# Fitting a nanobody to the BrnT toxin

The surface this nanobody covers on its target, a BrnT family toxin, is made of β-strands, the surrounding loops and a small part of a helix. It presents a mixture of nonpolar, polar and charged side chains.

Target sequence: MKILAKPIAFEWDKGNINKNLTKHNVTDKEAEEVFGNKPLKIFEDIKHSEEEQRFVAYGKTDSKRSLVIVFTLRKEKIRVISARNQSKKERREYEKQIKTNTKV

Starting nanobody, 119 residues: QVQLVESGGGVVQPGRSLRLSCAASGFTSGTARMGWYRQAPGKQRELVAYILAKLGRPRYADSVKGRFTISRDNSKNTMYLQMNSLKPEDTAVYYCARLVLGDFLQYYWGQGTQVTVSS

Structure prediction before any mutation:
């Protein structure tokens, strides 16, 4: 019996397309890249998950831009809510998280 | 080494019940959601029911509320879907799934079990 893990597709519509480009100078493509690059860290945002389960991703674009992405899952697709640069504090925490795994 | 194995599907008459099981193995921490999906021929896969792993809160699609109950037995690492008052429109392949968080976001799927409701 086999379980396949596959990359999750993205949901873009009028409610979120180009929104982060306008607000944060982050393209929709840059937001998607974070989920395809390493290192990537994903946490549940339990405080904001009561009505719709919400998650936070920390990672980097192809050009090494450090982003934080707030997103939900709808029909097994990633729906980006917010995508912006990590703050200095967030970047320090992100780097600490990836350094706790110092082996292969 | 993760596995999800569904069982309990079959052919039943309308108004009858079935209980699906999903045995899980190889999963570590990081499960955010576990649930049941279904796919009828020619249609997109749809969510039927799920449990938020940390809160234990069940959620249901409108089409099954009041008829289906999702539950879990953590001692057996098994999830169940009790399907009562079955209708022909419930005919589908039923998949169990887990959403796991960590260094990436992954859905894990079982192979599916067929449920057919016909007279």
């Amino acid at each position: 019996m086999k379980i396949l893990a596959k990359p999750i597709a993205f949901e873009w519509d009028k409610g979120n397309i180009n929104k982060n480009l306008t607000k944060h100078n982050v393209t929709d493509k840059e937001a998607e890249e974070v989920f395809g690059n390493k290192p990537l860290k994903i946490f549940e945002d339990i405080k904001h998950s009561e009505e719709e389960q919400r998650f936070v991703a920390y990672g980097k674009t192809d050009s090494k831009r450090s982003l934080v992405i707030v997103f939900t899952l709808r029909k097994e697709k990633i729906r980006v809510i917010s995508a912006r640069n990590q703050s200095k504090k967030e970047r320090r925490e992100y780097e600490k998280q990836i350094k706790t795994n110092t082996k292969v | 080494q993760v596995q999800l194995v569904e069982s309990g599907g079959g052919v039943v008459q309308p108004g009858r019940s079935l209980r699906l099981s999903c045995a899980a193995s190889g999963f570590t921490s990081g499960t955010a959601r576990m649930g049941w999906y279904r796919q009828a021929p020619g249609k997109q896969r749809e969510l039927v029911a799920y449990i938020l792993a940390k809160l234990g809160r069940p959620r249901y699609a409108d089409s099954v509320k009041g008829r289906f109950t999702i539950s879990r037995d953590n001692s057996k690492n098994t999830m169940y879907l009790q399907m009562n008052s079955l209708k022909p429109e419930d005919t589908a392949v039923y998949y169990c799934a887990r959403l796991v968080l960590g260094d990436f976001l992954q859905y894990y799927w079982g192979q599916g079990t067929q449920v057919t409701v016909s007279s």

Each variant is compared with the parent sequence, meaning the best design up to that point. All structures and binding effects are computed with a model, not measured. Numbering runs sequentially along each chain and follows no antibody scheme.

## 1. What does Y108F do?

Binder Y108, in CDR3, rests against target I3. Phenylalanine keeps the ring but lacks the hydroxyl.

Result: Predicted affinity is about the same, and the parent sequence stays. F108 only grazes I3, and the hydroxyl appears to contribute little.

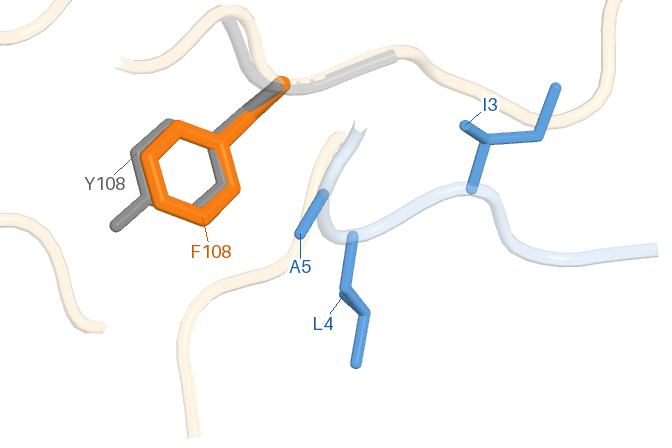
Y108F, with the old side chain in gray, the new one in orange and target I3, L4 and A5 in blue. Dashes in these pictures mark polar contacts in a single prediction; a bond that most other predictions lack is treated as absent in the text.

## 2. How does Y108K compare?

The binder ring beside target I3 now gives way to a flexible, positively charged chain.

Result: The modelled interaction is essentially unchanged, so Y108 remains. K108 makes no lasting target contact, which suggests that the contact with I3 is dispensable.

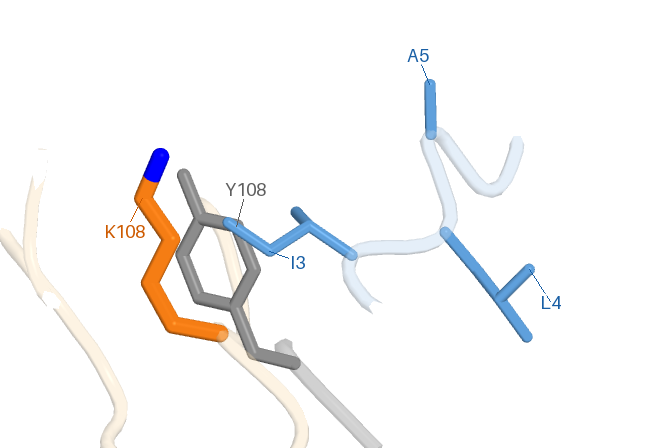
Y108K near target I3, L4 and A5.

## 3. What happens with A32L?

Binder A32, in CDR1, hydrogen bonds to target Q53 through its backbone. Leucine adds nonpolar bulk.

Result: Predicted affinity increases, and A32L joins the parent sequence. L32 lies against target I42, and the pose shifts. Binder L101 moves from target E44 and F55 to L40 and K41, binder D103 meets target K38, and binder K54 leaves target I46. Covering the hydrophobic I42 probably helps, though the rearrangement may also contribute.

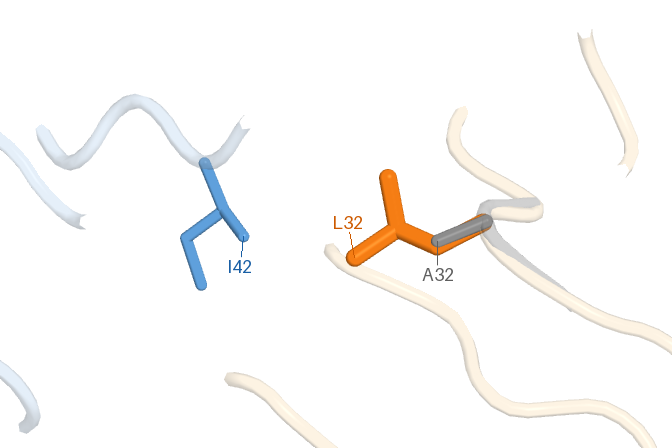
A32L beside target I42, with the earlier binder laid onto the variant's pose.

## 4. What is the effect of R33W + L52R?

Binder R33 hydrogen bonds to target Q53, while L52, in CDR2, touches target E44 and Q53. The pair introduces a large ring and relocates a positive charge.

Result: The combination is computed to be unfavorable and is dropped. W33 still hydrogen bonds to Q53, and R52 forms a salt bridge with E44, so the contacts do not explain the decline. Neither replacement can be blamed alone.

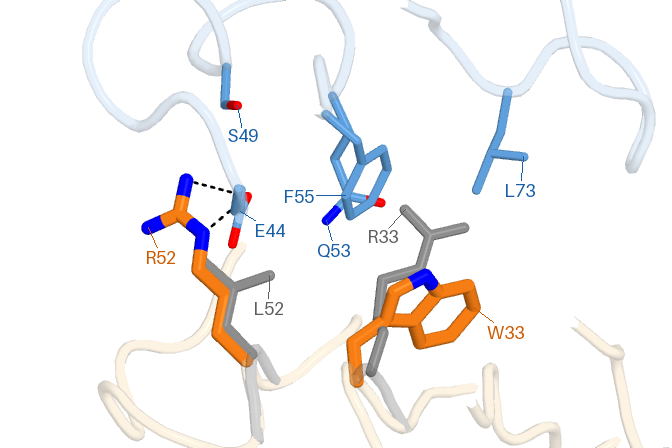
R33W + L52R among target E44, S49, Q53, F55 and L73.

## 5. How does L52V + F104W fare?

Valine shortens binder L52, which sits against target E44 and Q53. Tryptophan enlarges F104, a CDR3 residue touching target G36.

Result: This variant is far inferior by the score, and the parent sequence stands. The model cannot place the binder with confidence, leaving no reliable contacts to show which replacement is responsible.

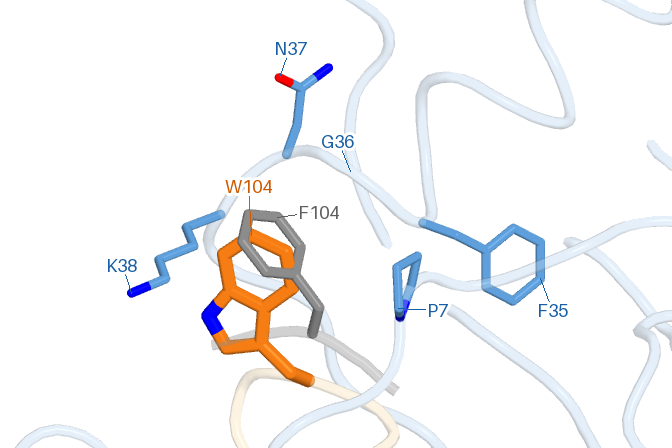
F104W near target P7, F35, G36, N37 and K38.

## 6. What does L52Y + L105Y do?

Two binder leucines become tyrosines. L52 contacts target E44 and Q53, and L105, in CDR3, sits among target I8, I42, F71 and I78.

Result: Predicted affinity decreases sharply, and both leucines stay. No dependable pose emerges. A hydroxyl could be costly in the nonpolar pocket around position 105, but the added bulk at 52 might matter as well.

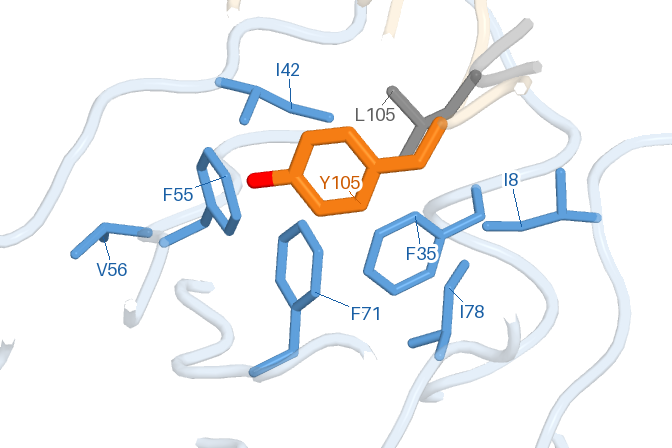
L105Y laid onto the parent's pose, with target residues including I8, F35, I42, F71 and I78.

## 7. What happens with R33L?

Binder R33 leans on target Q53 and hydrogen bonds to it. Leucine is shorter and uncharged.

Result: The modelled interaction gets stronger, and R33L is carried forward. L33 only brushes target F55 and L73, while binder L52 gains contact with F55. Binder L101 leaves target K41, and binder F104 leaves target G36. The benefit may come from removing a bulky, charged group beside a hydrophobic patch, even at the price of a hydrogen bond.

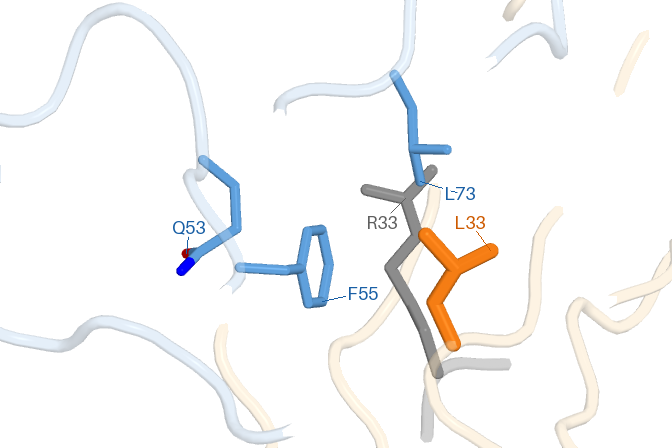
R33L with target Q53, F55 and L73.

## 8. How does L32F + K54H compare?

Binder L32 rests on target I42, and K54, in CDR2, lightly touches target F43 and E44. Both positions receive rings.

Result: The pair is computed to be strongly unfavorable and is set aside. F32 reaches target F55 as well as I42, but binder L55 loses target E44, and binder R59 loses its hydrogen bond to the backbone of target E50. One of the rings may be nudging CDR2 out of place.

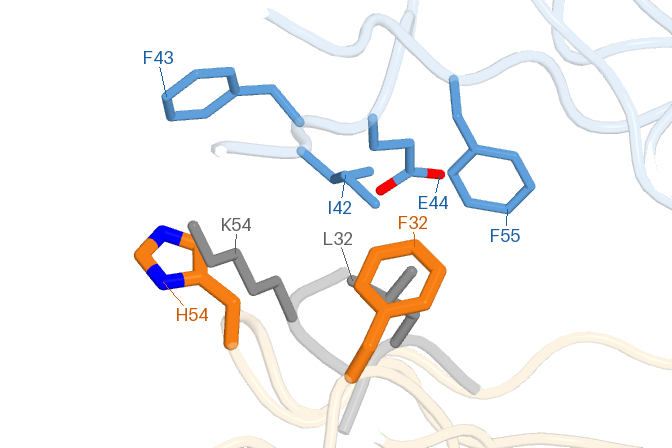
L32F + K54H beside target I42, F43, E44 and F55.

## 9. What is the effect of L52K?

Binder L52 now touches target E44, Q53 and F55. Lysine puts a positive charge near the acidic E44.

Result: Predicted affinity decreases, so L52 is retained. K52 keeps the contacts with E44 and Q53 and hydrogen bonds to the backbone of target R54, but no longer meets F55. The new bond probably does not repay the cost of partly shielding a charge from water.

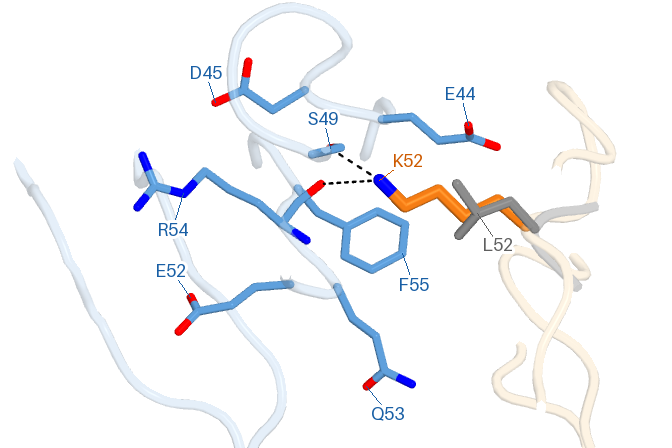
L52K among target residues including E44, Q53, R54 and F55.

## 10. How does Y50T + L105F fare?

Binder Y50, in CDR2, just reaches target Q53. Binder L105 occupies the pocket of target I8, F35, I42, F71 and I78, and shares a backbone hydrogen bond with I8.

Result: The variant is about level by the score, and the parent sequence stays. T50 has no persistent contact, while F105 preserves the pocket contacts and the backbone bond. The pocket seems to accept a nonpolar ring, although the two replacements could offset each other.

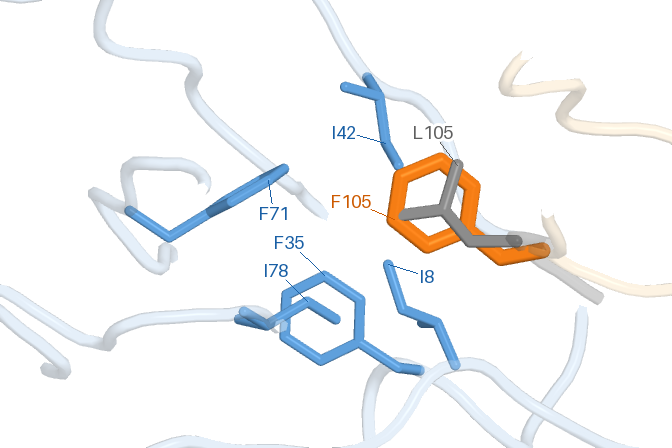
L105F with target I8, F35, I42, F71 and I78.

## 11. What does L32V + L101K do?

Binder L32 touches target I42, and L101, in CDR3, covers target L40 and I42. One side chain shrinks and the other gains a charge.

Result: The modelled interaction gets much weaker, and neither replacement is kept. The binder's placement is too uncertain for contacts to be read. Both changes could spoil the hydrophobic cover over I42, but their effects cannot be separated.

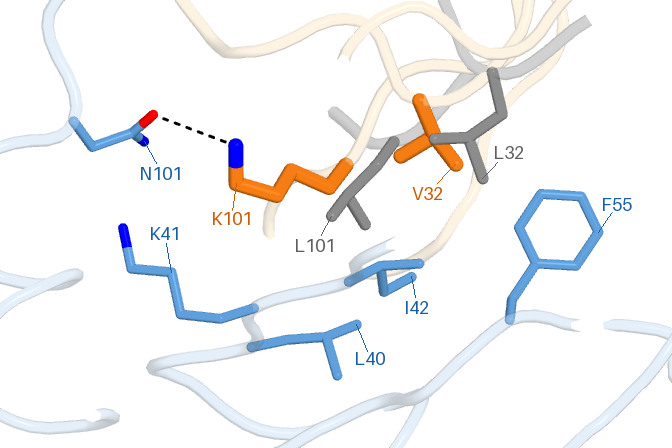
L32V + L101K near target L40, K41, I42 and F55.

## 12. What happens with L105I?

Binder L105 fills its nonpolar pocket and bonds to the backbone of target I8. Isoleucine is the same size but branches closer to the main chain.

Result: There is a large decrease in predicted affinity, and leucine stays. I105 still touches target I8, F35, I42 and F71, but loses I78 and the backbone hydrogen bond. Binder F104 also parts from target P7. Leucine and phenylalanine both branch farther out, so the earlier branch likely keeps this segment from seating fully.

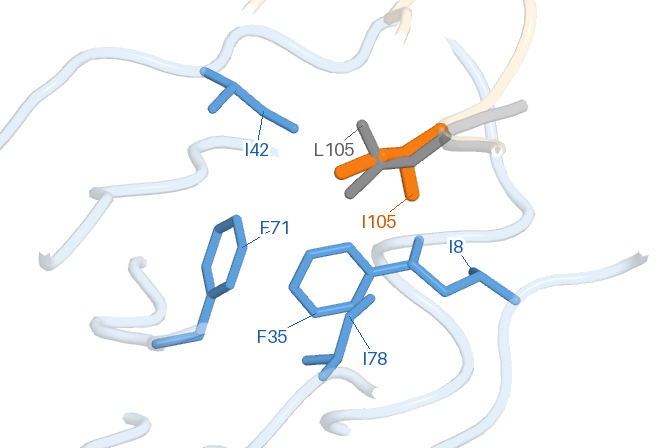
L105I with target I8, F35, I42, F71 and I78.

## 13. How does K54N compare?

Binder K54 makes only glancing contact with target F43 and E44. Asparagine offers a short, neutral amide.

Result: The replacement is computed to be highly unfavorable, leaving the parent sequence unchanged. N54 hydrogen bonds to the backbone of target I42 and lies against F43, but the binder adopts a different pose. These local bonds may come at the expense of the overall fit.

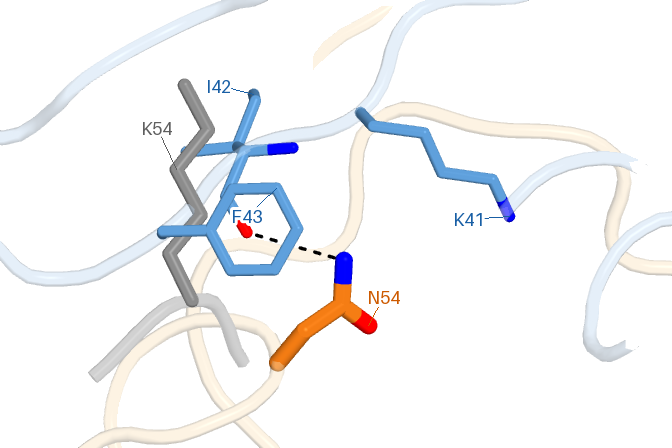
K54N near target K41, I42 and F43, with the earlier binder laid onto the variant's pose.

## 14. What is the effect of L55S + Y107F?

Binder L55, in CDR2, touches target E44 and I46, while Y107, in CDR3, touches target I8 and E76. The first becomes small and polar, and the second loses its hydroxyl.

Result: This variant is superior by the score and becomes the parent sequence. S55 hydrogen bonds to E44 through both its backbone and its side chain. F107 keeps the tyrosine's partners, and binder R45 gains contact with E76. Serine plausibly suits a carboxylate better than leucine does, but the credit belongs to the pair.

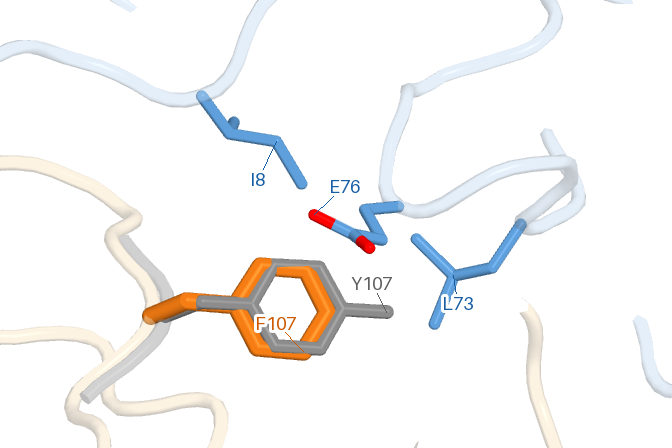
Y107F with target I8, L73 and E76.

## 15. What does K54H do alone?

In the current parent sequence, binder K54 hydrogen bonds to target E44 through its backbone. Histidine swaps the long chain for a compact ring.

Result: Predicted affinity holds roughly steady, and K54 remains. H54 keeps the backbone bond and also rests on E44. This tolerance points to L32F as the likelier problem in variant 8, although the parent sequence has changed since then.

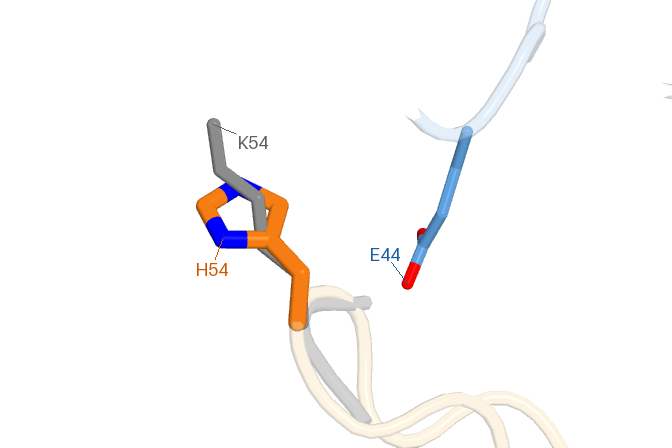
K54H beside target E44.

## 16. How does L33W fare?

Binder L33 skims target F55 and L73. Tryptophan presents a much larger surface to them.

Result: The modelled interaction gets far weaker, so L33 stays. W33 does settle against F55 and L73, and binder Y50 meets target Q53. However, binder R45, R59 and F107 lose contact with target E76, Q53 and I8, respectively. The ring may act as a wedge, fitting locally while lifting other parts of the binder away.

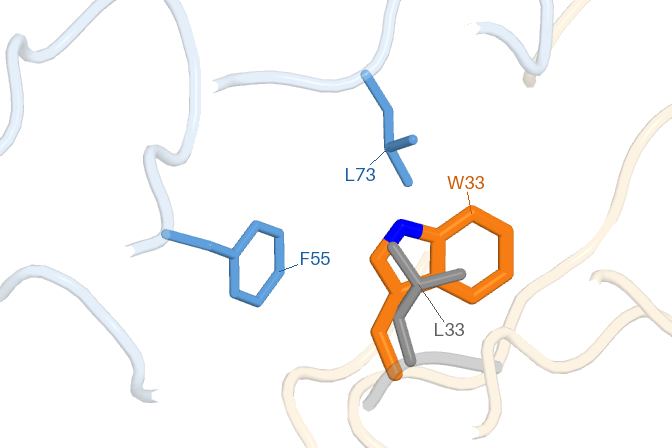
L33W with target F55 and L73.

## The best design and what the target wants

The best design is variant 14, which carries A32L + R33L + L55S + Y107F. It is far superior to the starting nanobody by the score, and its interface is predicted with confidence.

Final sequence: QVQLVESGGGVVQPGRSLRLSCAASGFTSGTLLMGWYRQAPGKQRELVAYILAKSGRPRYADSVKGRFTISRDNSKNTMYLQMNSLKPEDTAVYYCARLVLGDFLQFYWGQGTQVTVSS

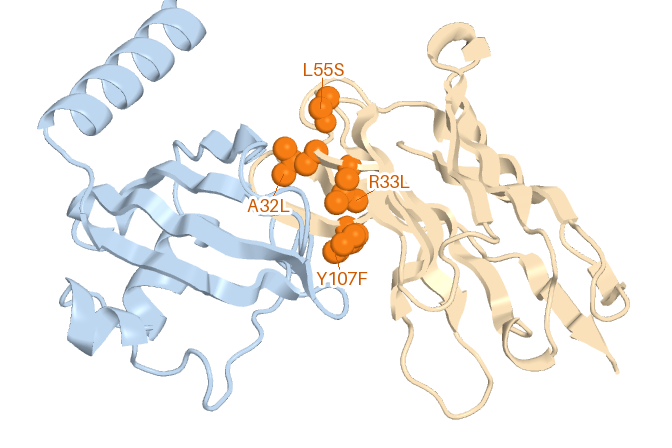
The final complex, with the target in pale blue, the binder in pale orange and side chains that differ from the start as orange spheres.

The predictions favor a hydrophobic center of carefully matched shape. Binder position 105 sits among target I8, F35, I42 and I78 and bonds to the backbone of I8. Leucine suits it and phenylalanine appears tolerated, whereas isoleucine is strongly disfavored. Binder L32 and L101 cover target I42, binder L52 reaches target F55, and binder L99 meets target L73. Every variant that replaces L52 fares worse, though only lysine is tested alone. At binder position 33, leucine is preferred to both arginine and tryptophan.

Around that center, the favored design makes polar contacts. Binder S55 and the backbone of K54 hydrogen bond to target E44, and binder R57 and R59 bond to the backbone of target S49. Salt bridges join binder D103 to target K38 and binder R45 to target E76, which binder Y37, F107 and W109 also surround. Binder position 108 appears permissive, at least in the starting pose.

The predictions argue against positive charge at binder positions 33 and 52, asparagine at 54, and large rings at 33 and probably 32. They favor moderately sized nonpolar side chains that cover the target's hydrophobic strands while leaving the surrounding polar contacts in place.